The target was an AsnC family transcriptional regulator from Alphaproteobacteria. The site on it comprised a helical segment and neighboring strand residues, and variants of a 63-residue minibinder were compared against it.

Target sequence: MPFDRIDRHILTLLQSDGRISNSELADAVGLSPSACLRRVRALEDAGVIDRYVALLNQDRIGRRMDIFVEISLNSQSNEVLTAFEQAVAQSPEIMECYLMAGDADYMLRIAAADPTHFEHIHRDHLARLPGVSRMRSSFAIRTITRSTAFPLPAPSREQQRDAAPGPRA

Starting binder sequence: MEEYARRYGELFREFWGKEKFVGDQRIEDEGDDRYVVLIFHYVNEDGTPDKKVERHYLGKRRR

Predicted structure:
Amino acid sequence: MPFDRIDRHILTLLQSDGRISNSELADAVGLSPSACLRRVRALEDAGVIDRYVALLNQDRIGRRMDIFVEISLNSQSNEVLTAFEQAVAQSPEIMECYLMAGDADYMLRIAAADPTHFEHIHRDHLARLPGVSRMRSSFAIRTITRSTAFPLPAPSREQQRDAAPGPRA
Amino acid sequence: MEEYARRYGELFREFWGKEKFVGDQRIEDEGDDRYVVLIFHYVNEDGTPDKKVERHYLGKRRR
Repeated sequence: MPFDRIDRHILTLLQSDGRISNSELADAVGLSPSACLRRVRALEDAGVIDRYVALLNQDRIGRRMDIFVEISLNSQSNEVLTAFEQAVAQSPEIMECYLMAGDADYMLRIAAADPTHFEHIHRDHLARLPGVSRMRSSFAIRTITRSTAFPLPAPSREQQRDAAPGPRA
Repeated sequence: MEEYARRYGELFREFWGKEKFVGDQRIEDEGDDRYVVLIFHYVNEDGTPDKKVERHYLGKRRR
């Protein structure tokens, strides 16, 4: 979905501070409060803004140990995939799960407090996943970066020529 | 199945902290007999790769 320069500025600010007031946001992007609100609402209605949440500090909540788990299933049948995916969806300890291209079928991310906590997560959640033929757990030693803000680059000259210019208010 | 998961935890705690540690497990079938193989990879202090392997019987394969 194409956005104009003002929409990109709004999204950049909101990704940095979701609690920014509408009046502060409007001032920062050069709009009246009513025009800014309409743009934010349009981005929400279009699903460009998915939702607002608090981001927690993983260390301060006692979950500093990141584990990445590669999964291979014993079958590629829809029944096996669906059963596995349903079990994953029911486990809150599994933070992320991706269907992978390559050797492994899925990649999971788990955030644990320490090795003992991971043992409990393995026993209570991972070991119960259906259809698993292989599971390989690798442990992040140090997090270098983890951004929640997507870069929003300006359109290229070719994209700008193709895009219809017009007011977005 | 609880038995091997408990053993996984014991091995994990023993080998956690070793250089390049990776915990691996996979299912192996021999005919109708099914096993889980626990494989804990690491690197010794002298830089050589090594591993601890345990094999646990799970019973007959499910249809």

The helical part of the target site included Pro115, Phe118, Glu119, His122 and Arg123, and the strand part included Met65 and the stretch from Ser133 to Phe139. All structures and effects on binding were computed, not measured. Each trial made its replacements in the template, meaning the best binder up to that point, which was initially the starting design.

In trial 1, Tyr4Leu, in the binder's first helix, was computed to be unfavorable. It exchanged an aromatic ring for a smaller aliphatic side chain. Neither the starting design nor the variant could be placed reliably on the target, so contacts offered no explanation.

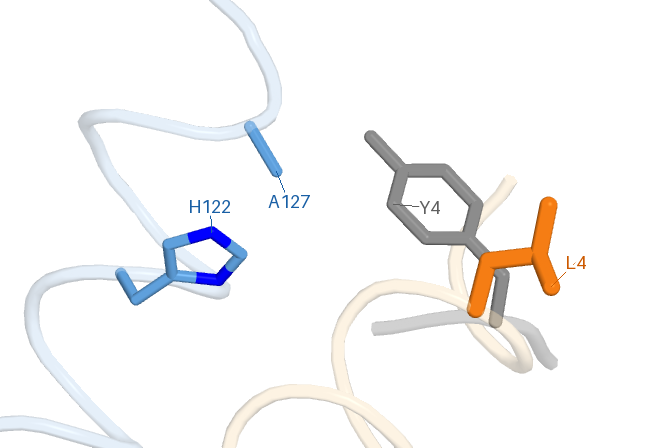
Tyr4Leu near target His122 and Ala127, with the old side chain in gray, the new one in orange and target residues in blue. In every panel, a dashed line is a polar contact in that particular model; the text follows the consensus of the predictions, so the two can differ.

In trial 2, Arg26Tyr, in the binder's first strand, left predicted affinity about the same. Trading a positive charge for an aromatic ring left the binding mode unresolved, and the starting design remained the template.

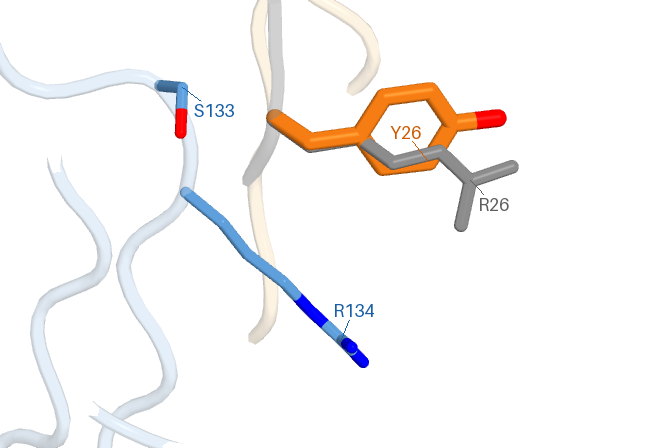
Arg26Tyr shown with target Ser133 and Arg134.

Trial 3 combined Phe21Leu, in a binder loop, with Ile27Ser, in the first strand, and computed binding went down. Both replacements reduced hydrophobic bulk, but there was still no dependable model of the complex, and the loss could not be assigned to either. The pair was dropped.

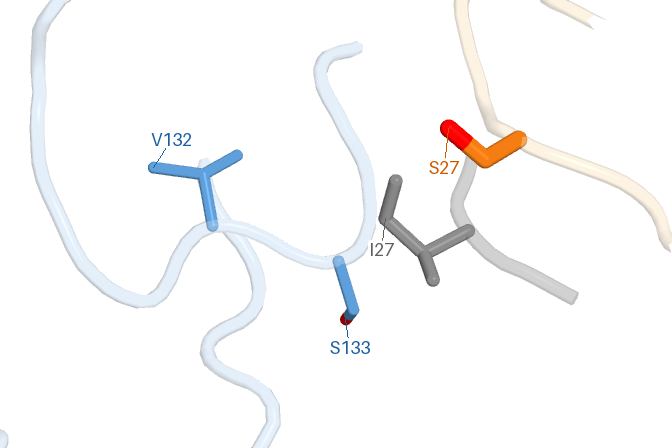
Ile27Ser shown with target Val132 and Ser133.

In trial 4, Ala5Leu and Gly23Ile together were predicted to stabilize the complex greatly. The binder now took up a well-defined position. Its helical Leu5 lay against target Arg123, while Ile23, in the first strand, packed against target Phe139 and formed a backbone hydrogen bond with target Ser137. Isoleucine favors an extended backbone and supplies nonpolar surface that glycine lacks, so it may have supported pairing between the strands, although the individual contributions were not separated. Both replacements entered the template.

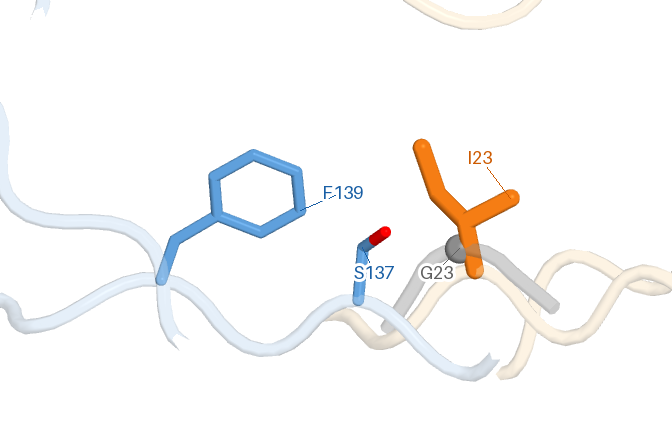
Gly23Ile beside target Ser137 and Phe139.

In trial 5, Ile23Lys sharply decreased predicted affinity. Whereas binder Ile23 had engaged target Ser137 and Phe139, the lysine variant had no reliable placement at all. A flexible, charged side chain was probably ill suited to this aromatic surface, where burial would strip water from its amino group. Ile23 was retained.

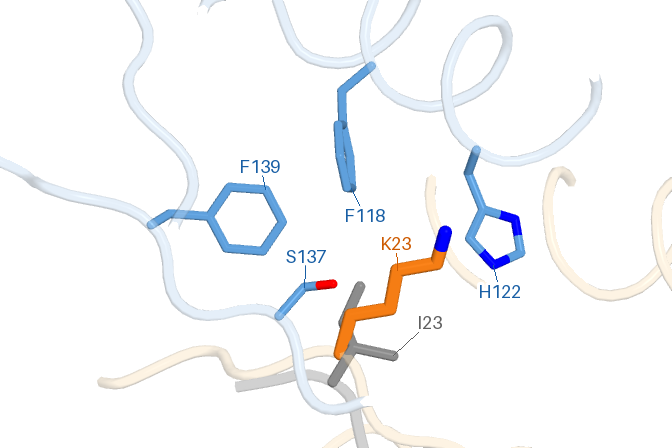
Ile23Lys among target Phe118, His122, Ser137 and Phe139.

In trial 6, Val22Ala scored below the template and was not kept. Binder Val22, in the first strand, had rested against target Arg136, whereas alanine only grazed target Arg136, Ser137 and Ser138. The loss plausibly reflected reduced packing along the arginine side chain, as well as alanine's weaker preference for strands.

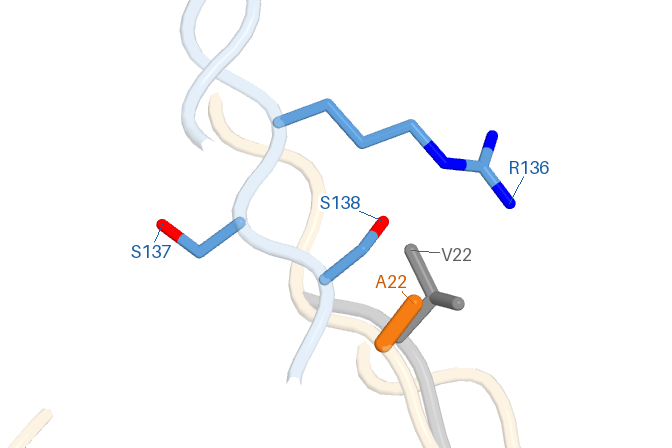
Val22Ala opposite target Arg136, Ser137 and Ser138.

In trial 7, Phe21Leu on its own was computed to be favorable and was carried forward. This binder loop position packed against target Phe139 both before and after, so the contacts did not explain the gain, though leucine may have fitted the ring more comfortably. The same replacement had been part of the unfavorable pair in trial 3, showing that a combined result on another template could be a poor guide to a single replacement.

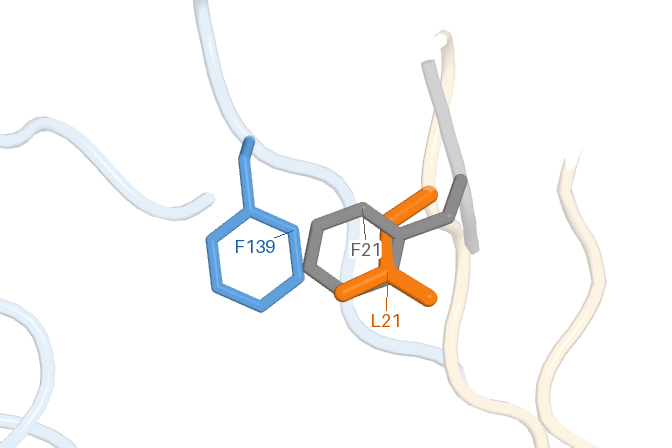
Phe21Leu next to target Phe139.

Trial 8 paired Leu21Val with Val22Ala and was predicted to destabilize the complex severely. Binder Val21 scarcely reached target Phe139, and Ala22 again gave up close packing with target Arg136. A new contact between binder Gln25 and target Met135 did not compensate. Since Val22Ala alone had cost less on the preceding template, shortening position 21 probably added to the damage. Neither replacement was kept.

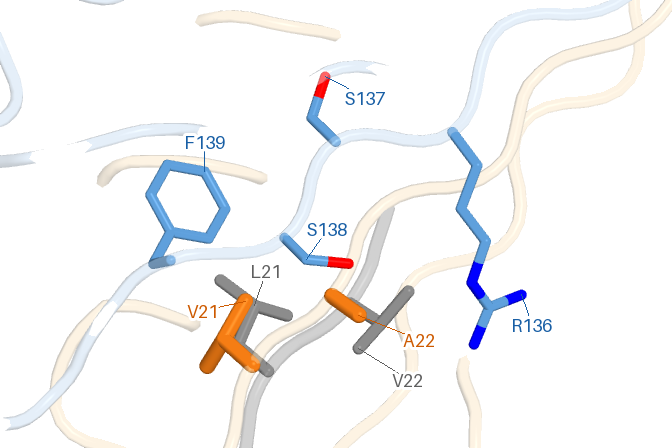
Leu21Val and Val22Ala along target Arg136, Ser137, Ser138 and Phe139.

In trial 9, computed binding went down with Tyr4Phe and Ile23Leu. Binder Phe4 packed against target His122, where tyrosine had only brushed target Ala127, and Leu23 preserved the backbone bond to target Ser137 and the contact with Phe139. Binder Asp24 and Gln25 gained packing with target Arg136 and Met135, respectively, but binder Leu21 lost its hold on Phe139. Altered branching at position 23 may have disturbed the arrangement around that ring, although neither replacement was tested alone. The template was unchanged.

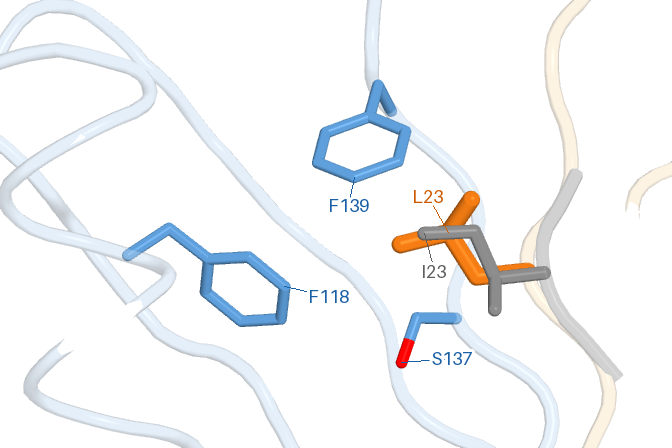
Ile23Leu with target Phe118, Ser137 and Phe139.

In trial 10, Tyr8Leu, in the first helix, decreased predicted affinity and was discarded. Leucine still lay against target His122, and binder Phe12 gained a contact with target Glu119, so no lost contact accounted for the result. A flat aromatic ring may have complemented the histidine better than a branched aliphatic group did.

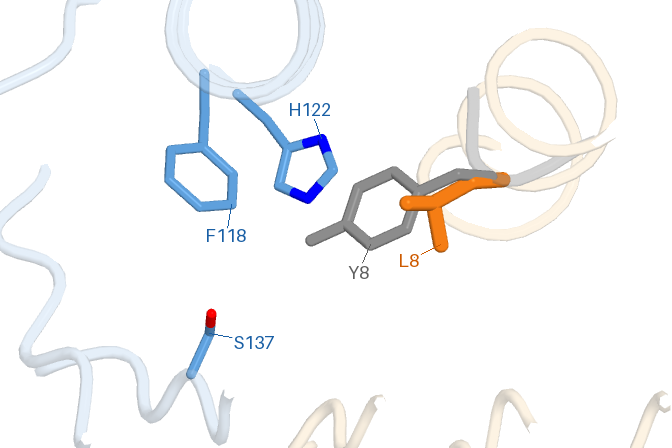
Tyr8Leu near target Phe118, His122 and Ser137.

In trial 11, Gly9His scored about level with the template. The helical glycine had made only marginal contact with target Glu119, whereas histidine packed against target Glu119 and Arg123 and hydrogen-bonded to His122. Binder Phe12 and Arg13 also came to lie against Glu119. The cost of removing water from polar groups may have offset these additions, and Gly9 stayed.

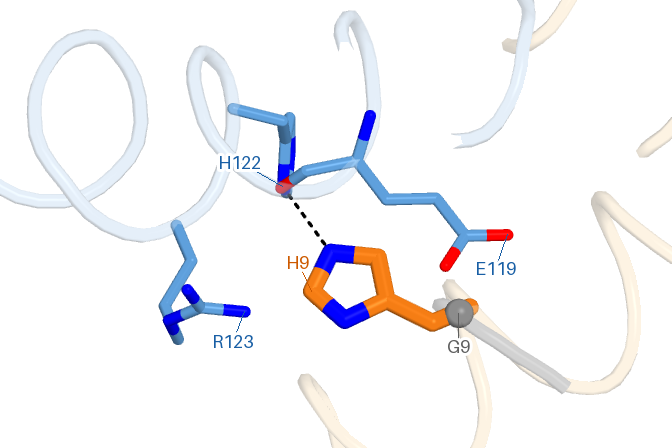
Gly9His facing target Glu119, His122 and Arg123.

In trial 12, Phe12Leu increased predicted affinity and became part of the template. The binder's helical phenylalanine had contacted target Pro115, Phe118 and Phe139, while leucine sat against Pro115 and Glu119. Binder Tyr8 now also packed against target Phe118. The smaller hydrophobic residue may have let the helix settle so that Tyr8 could reach that ring.

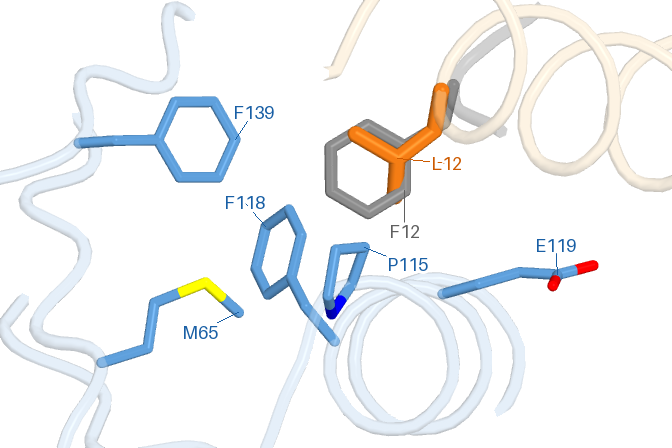
Phe12Leu among target Met65, Pro115, Phe118, Glu119 and Phe139.

In trial 13, Tyr8Gln was computed to be strongly unfavorable. Glutamine hydrogen-bonded to target His122 but forfeited the tyrosine's packing against Phe118 and His122. Elsewhere, binder Leu5 shifted from target Arg123 to Ala127, binder Asp24 met target Arg136, and binder Arg26 approached the similarly charged target Arg134. A hydrogen bond was apparently a poor substitute for the ring, and Tyr8 was retained.

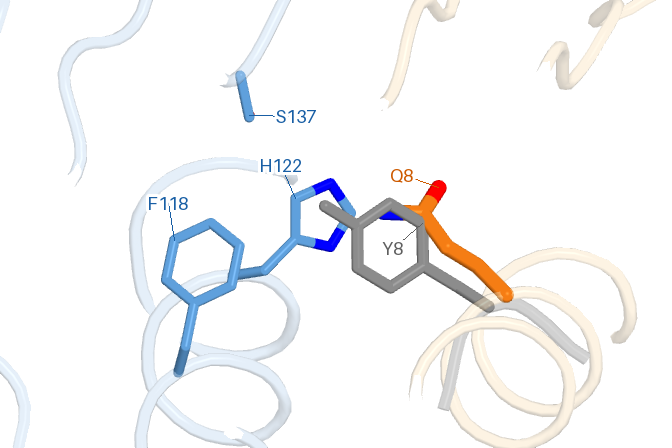
Tyr8Gln near target Phe118, His122 and Ser137.

Trial 14 introduced Gly9Lys and Leu12Ser, and computed binding went down steeply. The binder could no longer be positioned with confidence. Serine removed the nonpolar side chain that had lain against target Pro115 and Glu119, a plausible cause, but a long, charged lysine at the nearby helical position could also have contributed. Both were dropped.

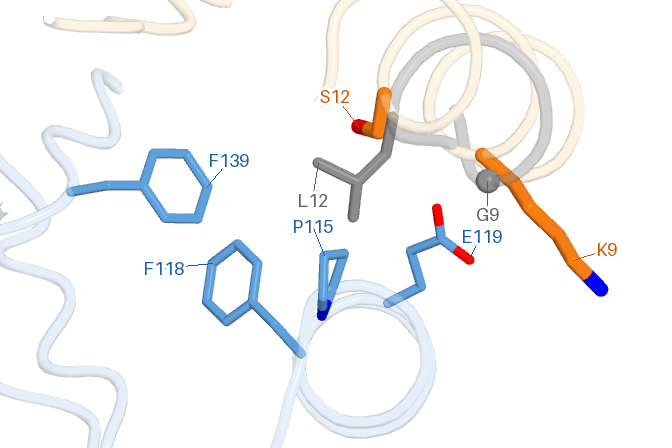
Gly9Lys and Leu12Ser with target Pro115, Phe118, Glu119 and Phe139.

In trial 15, Leu12Gln was predicted to destabilize the complex. Glutamine stayed against target Glu119 and hydrogen-bonded to the backbone of target Pro115 instead of packing against that residue. Binder Asp24 gained contact with target Arg136, but binder Tyr8 lost target Phe118. Together with trial 12, this suggested that position 12 was best served by a medium-sized nonpolar residue compatible with the packing of Tyr8. Leucine was kept.

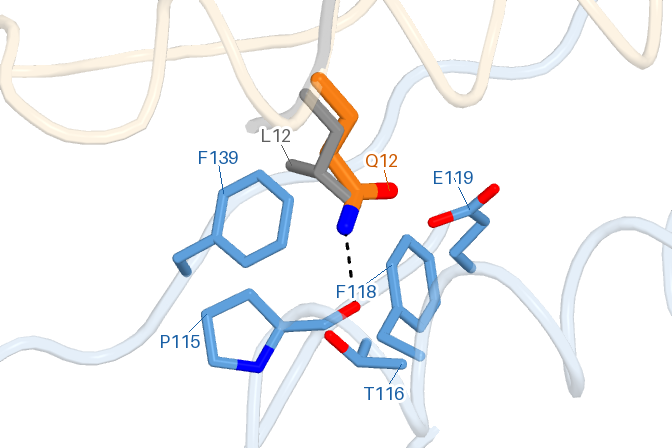
Leu12Gln among target Pro115, Thr116, Phe118, Glu119 and Phe139.

In trial 16, Tyr8Phe was computed to be about neutral, and the template kept its tyrosine. Phenylalanine made the same packing contacts with target Phe118 and His122. Given the losses with leucine and glutamine, the ring appeared to be the important feature at binder position 8, and the hydroxyl dispensable.

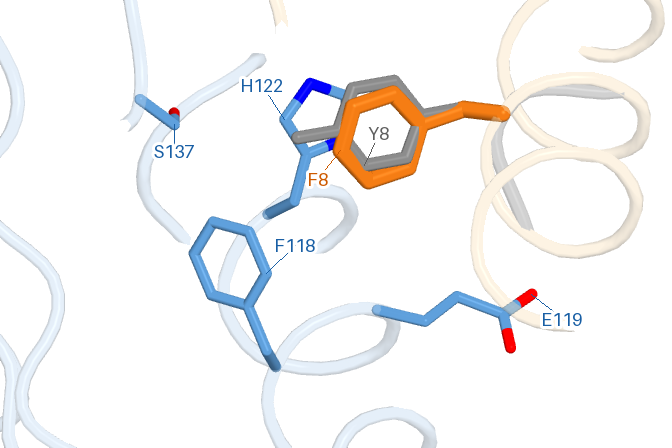
Tyr8Phe with target Phe118, Glu119, His122 and Ser137.

In trial 17, predicted affinity was essentially unchanged by Trp16Ile, which was not adopted. In the binder's first helix, isoleucine maintained the tryptophan's contacts with target Pro115 and Phe139 but not that with Met65. A smaller hydrophobic side chain therefore seemed sufficient here.

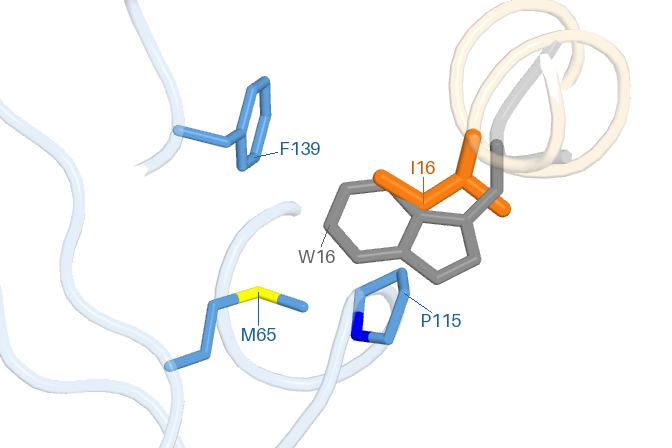
Trp16Ile beside target Met65, Pro115 and Phe139.

In trial 18, Asp24Glu, in the first strand, scored on a par with the template. Aspartate had formed a salt bridge with target Arg134, and the longer glutamate reached target Arg136 as well, while binder Gln25 gained packing with target Met135. Competition from water and the cost of ordering a longer side chain may have cancelled any benefit. Asp24 remained.

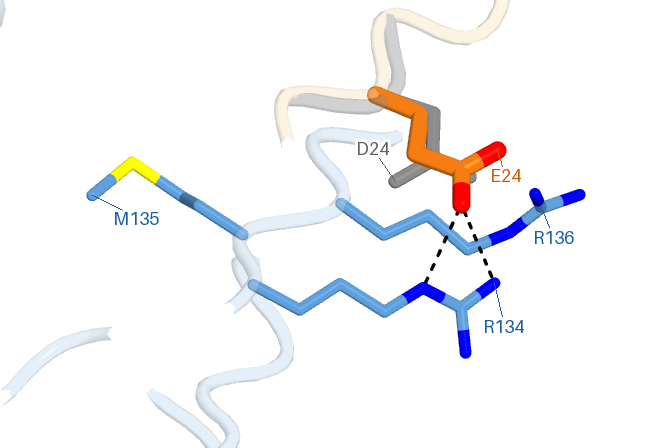
Asp24Glu opposite target Arg134, Met135 and Arg136.

In trial 19, His56Phe made no appreciable difference to computed binding and was not carried forward. Neither residue, in the binder's third strand, made sustained contact with the target, consistent with a position outside the interface. Binder Arg26 came near the positive charge of target Arg134 without an evident net penalty.

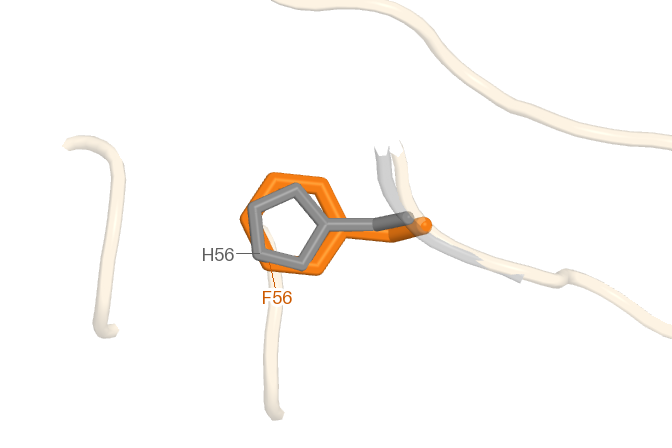
His56Phe, with no target residue close enough to be drawn.

The best design overall was the template established in trial 12, carrying Ala5Leu, Phe12Leu, Phe21Leu and Gly23Ile. It scored far above the starting design, and its interface was predicted with confidence.

Final binder sequence: MEEYLRRYGELLREFWGKEKLVIDQRIEDEGDDRYVVLIFHYVNEDGTPDKKVERHYLGKRRR

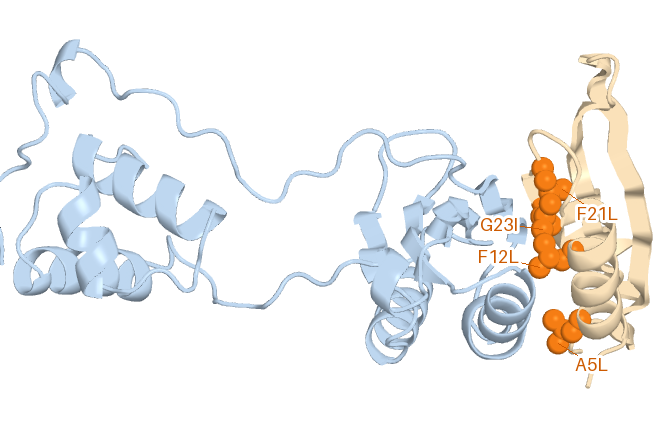
The whole final complex, with the target in pale blue, the binder in pale orange and side chains that differ from the start as orange spheres.

The predictions favored a binder that paired a strand with the target's strand and laid a helix against the adjoining helical surface. Binder Ile23, Gln25 and Ile27 made backbone hydrogen bonds with target Ser137, Met135 and Ser133, respectively. Nonpolar side chains accompanied this pairing, with leucine at binder position 21 and isoleucine at 23 against target Phe139, and valine at 22 against target Arg136. On the binder helix, the preferred arrangement was an aromatic ring at 8 against target Phe118 and His122, leucine at 12 against Pro115 and Glu119, and either tryptophan or isoleucine at 16. Binder Leu5 covered target Arg123, although its own contribution was never isolated. Salt bridges from binder Arg13 to target Glu119, and from an acidic residue at 24 to target Arg134, complemented the target's charges.

The predictions disfavored lysine at binder position 23, polar residues at 8 or 12, loss of the ring at 8, and side chains shorter than valine at 22 or, probably, leucine at 21. Extra hydrogen bonds and salt bridges brought no computed gain, so well-fitted nonpolar packing beside the paired strands appeared to matter most.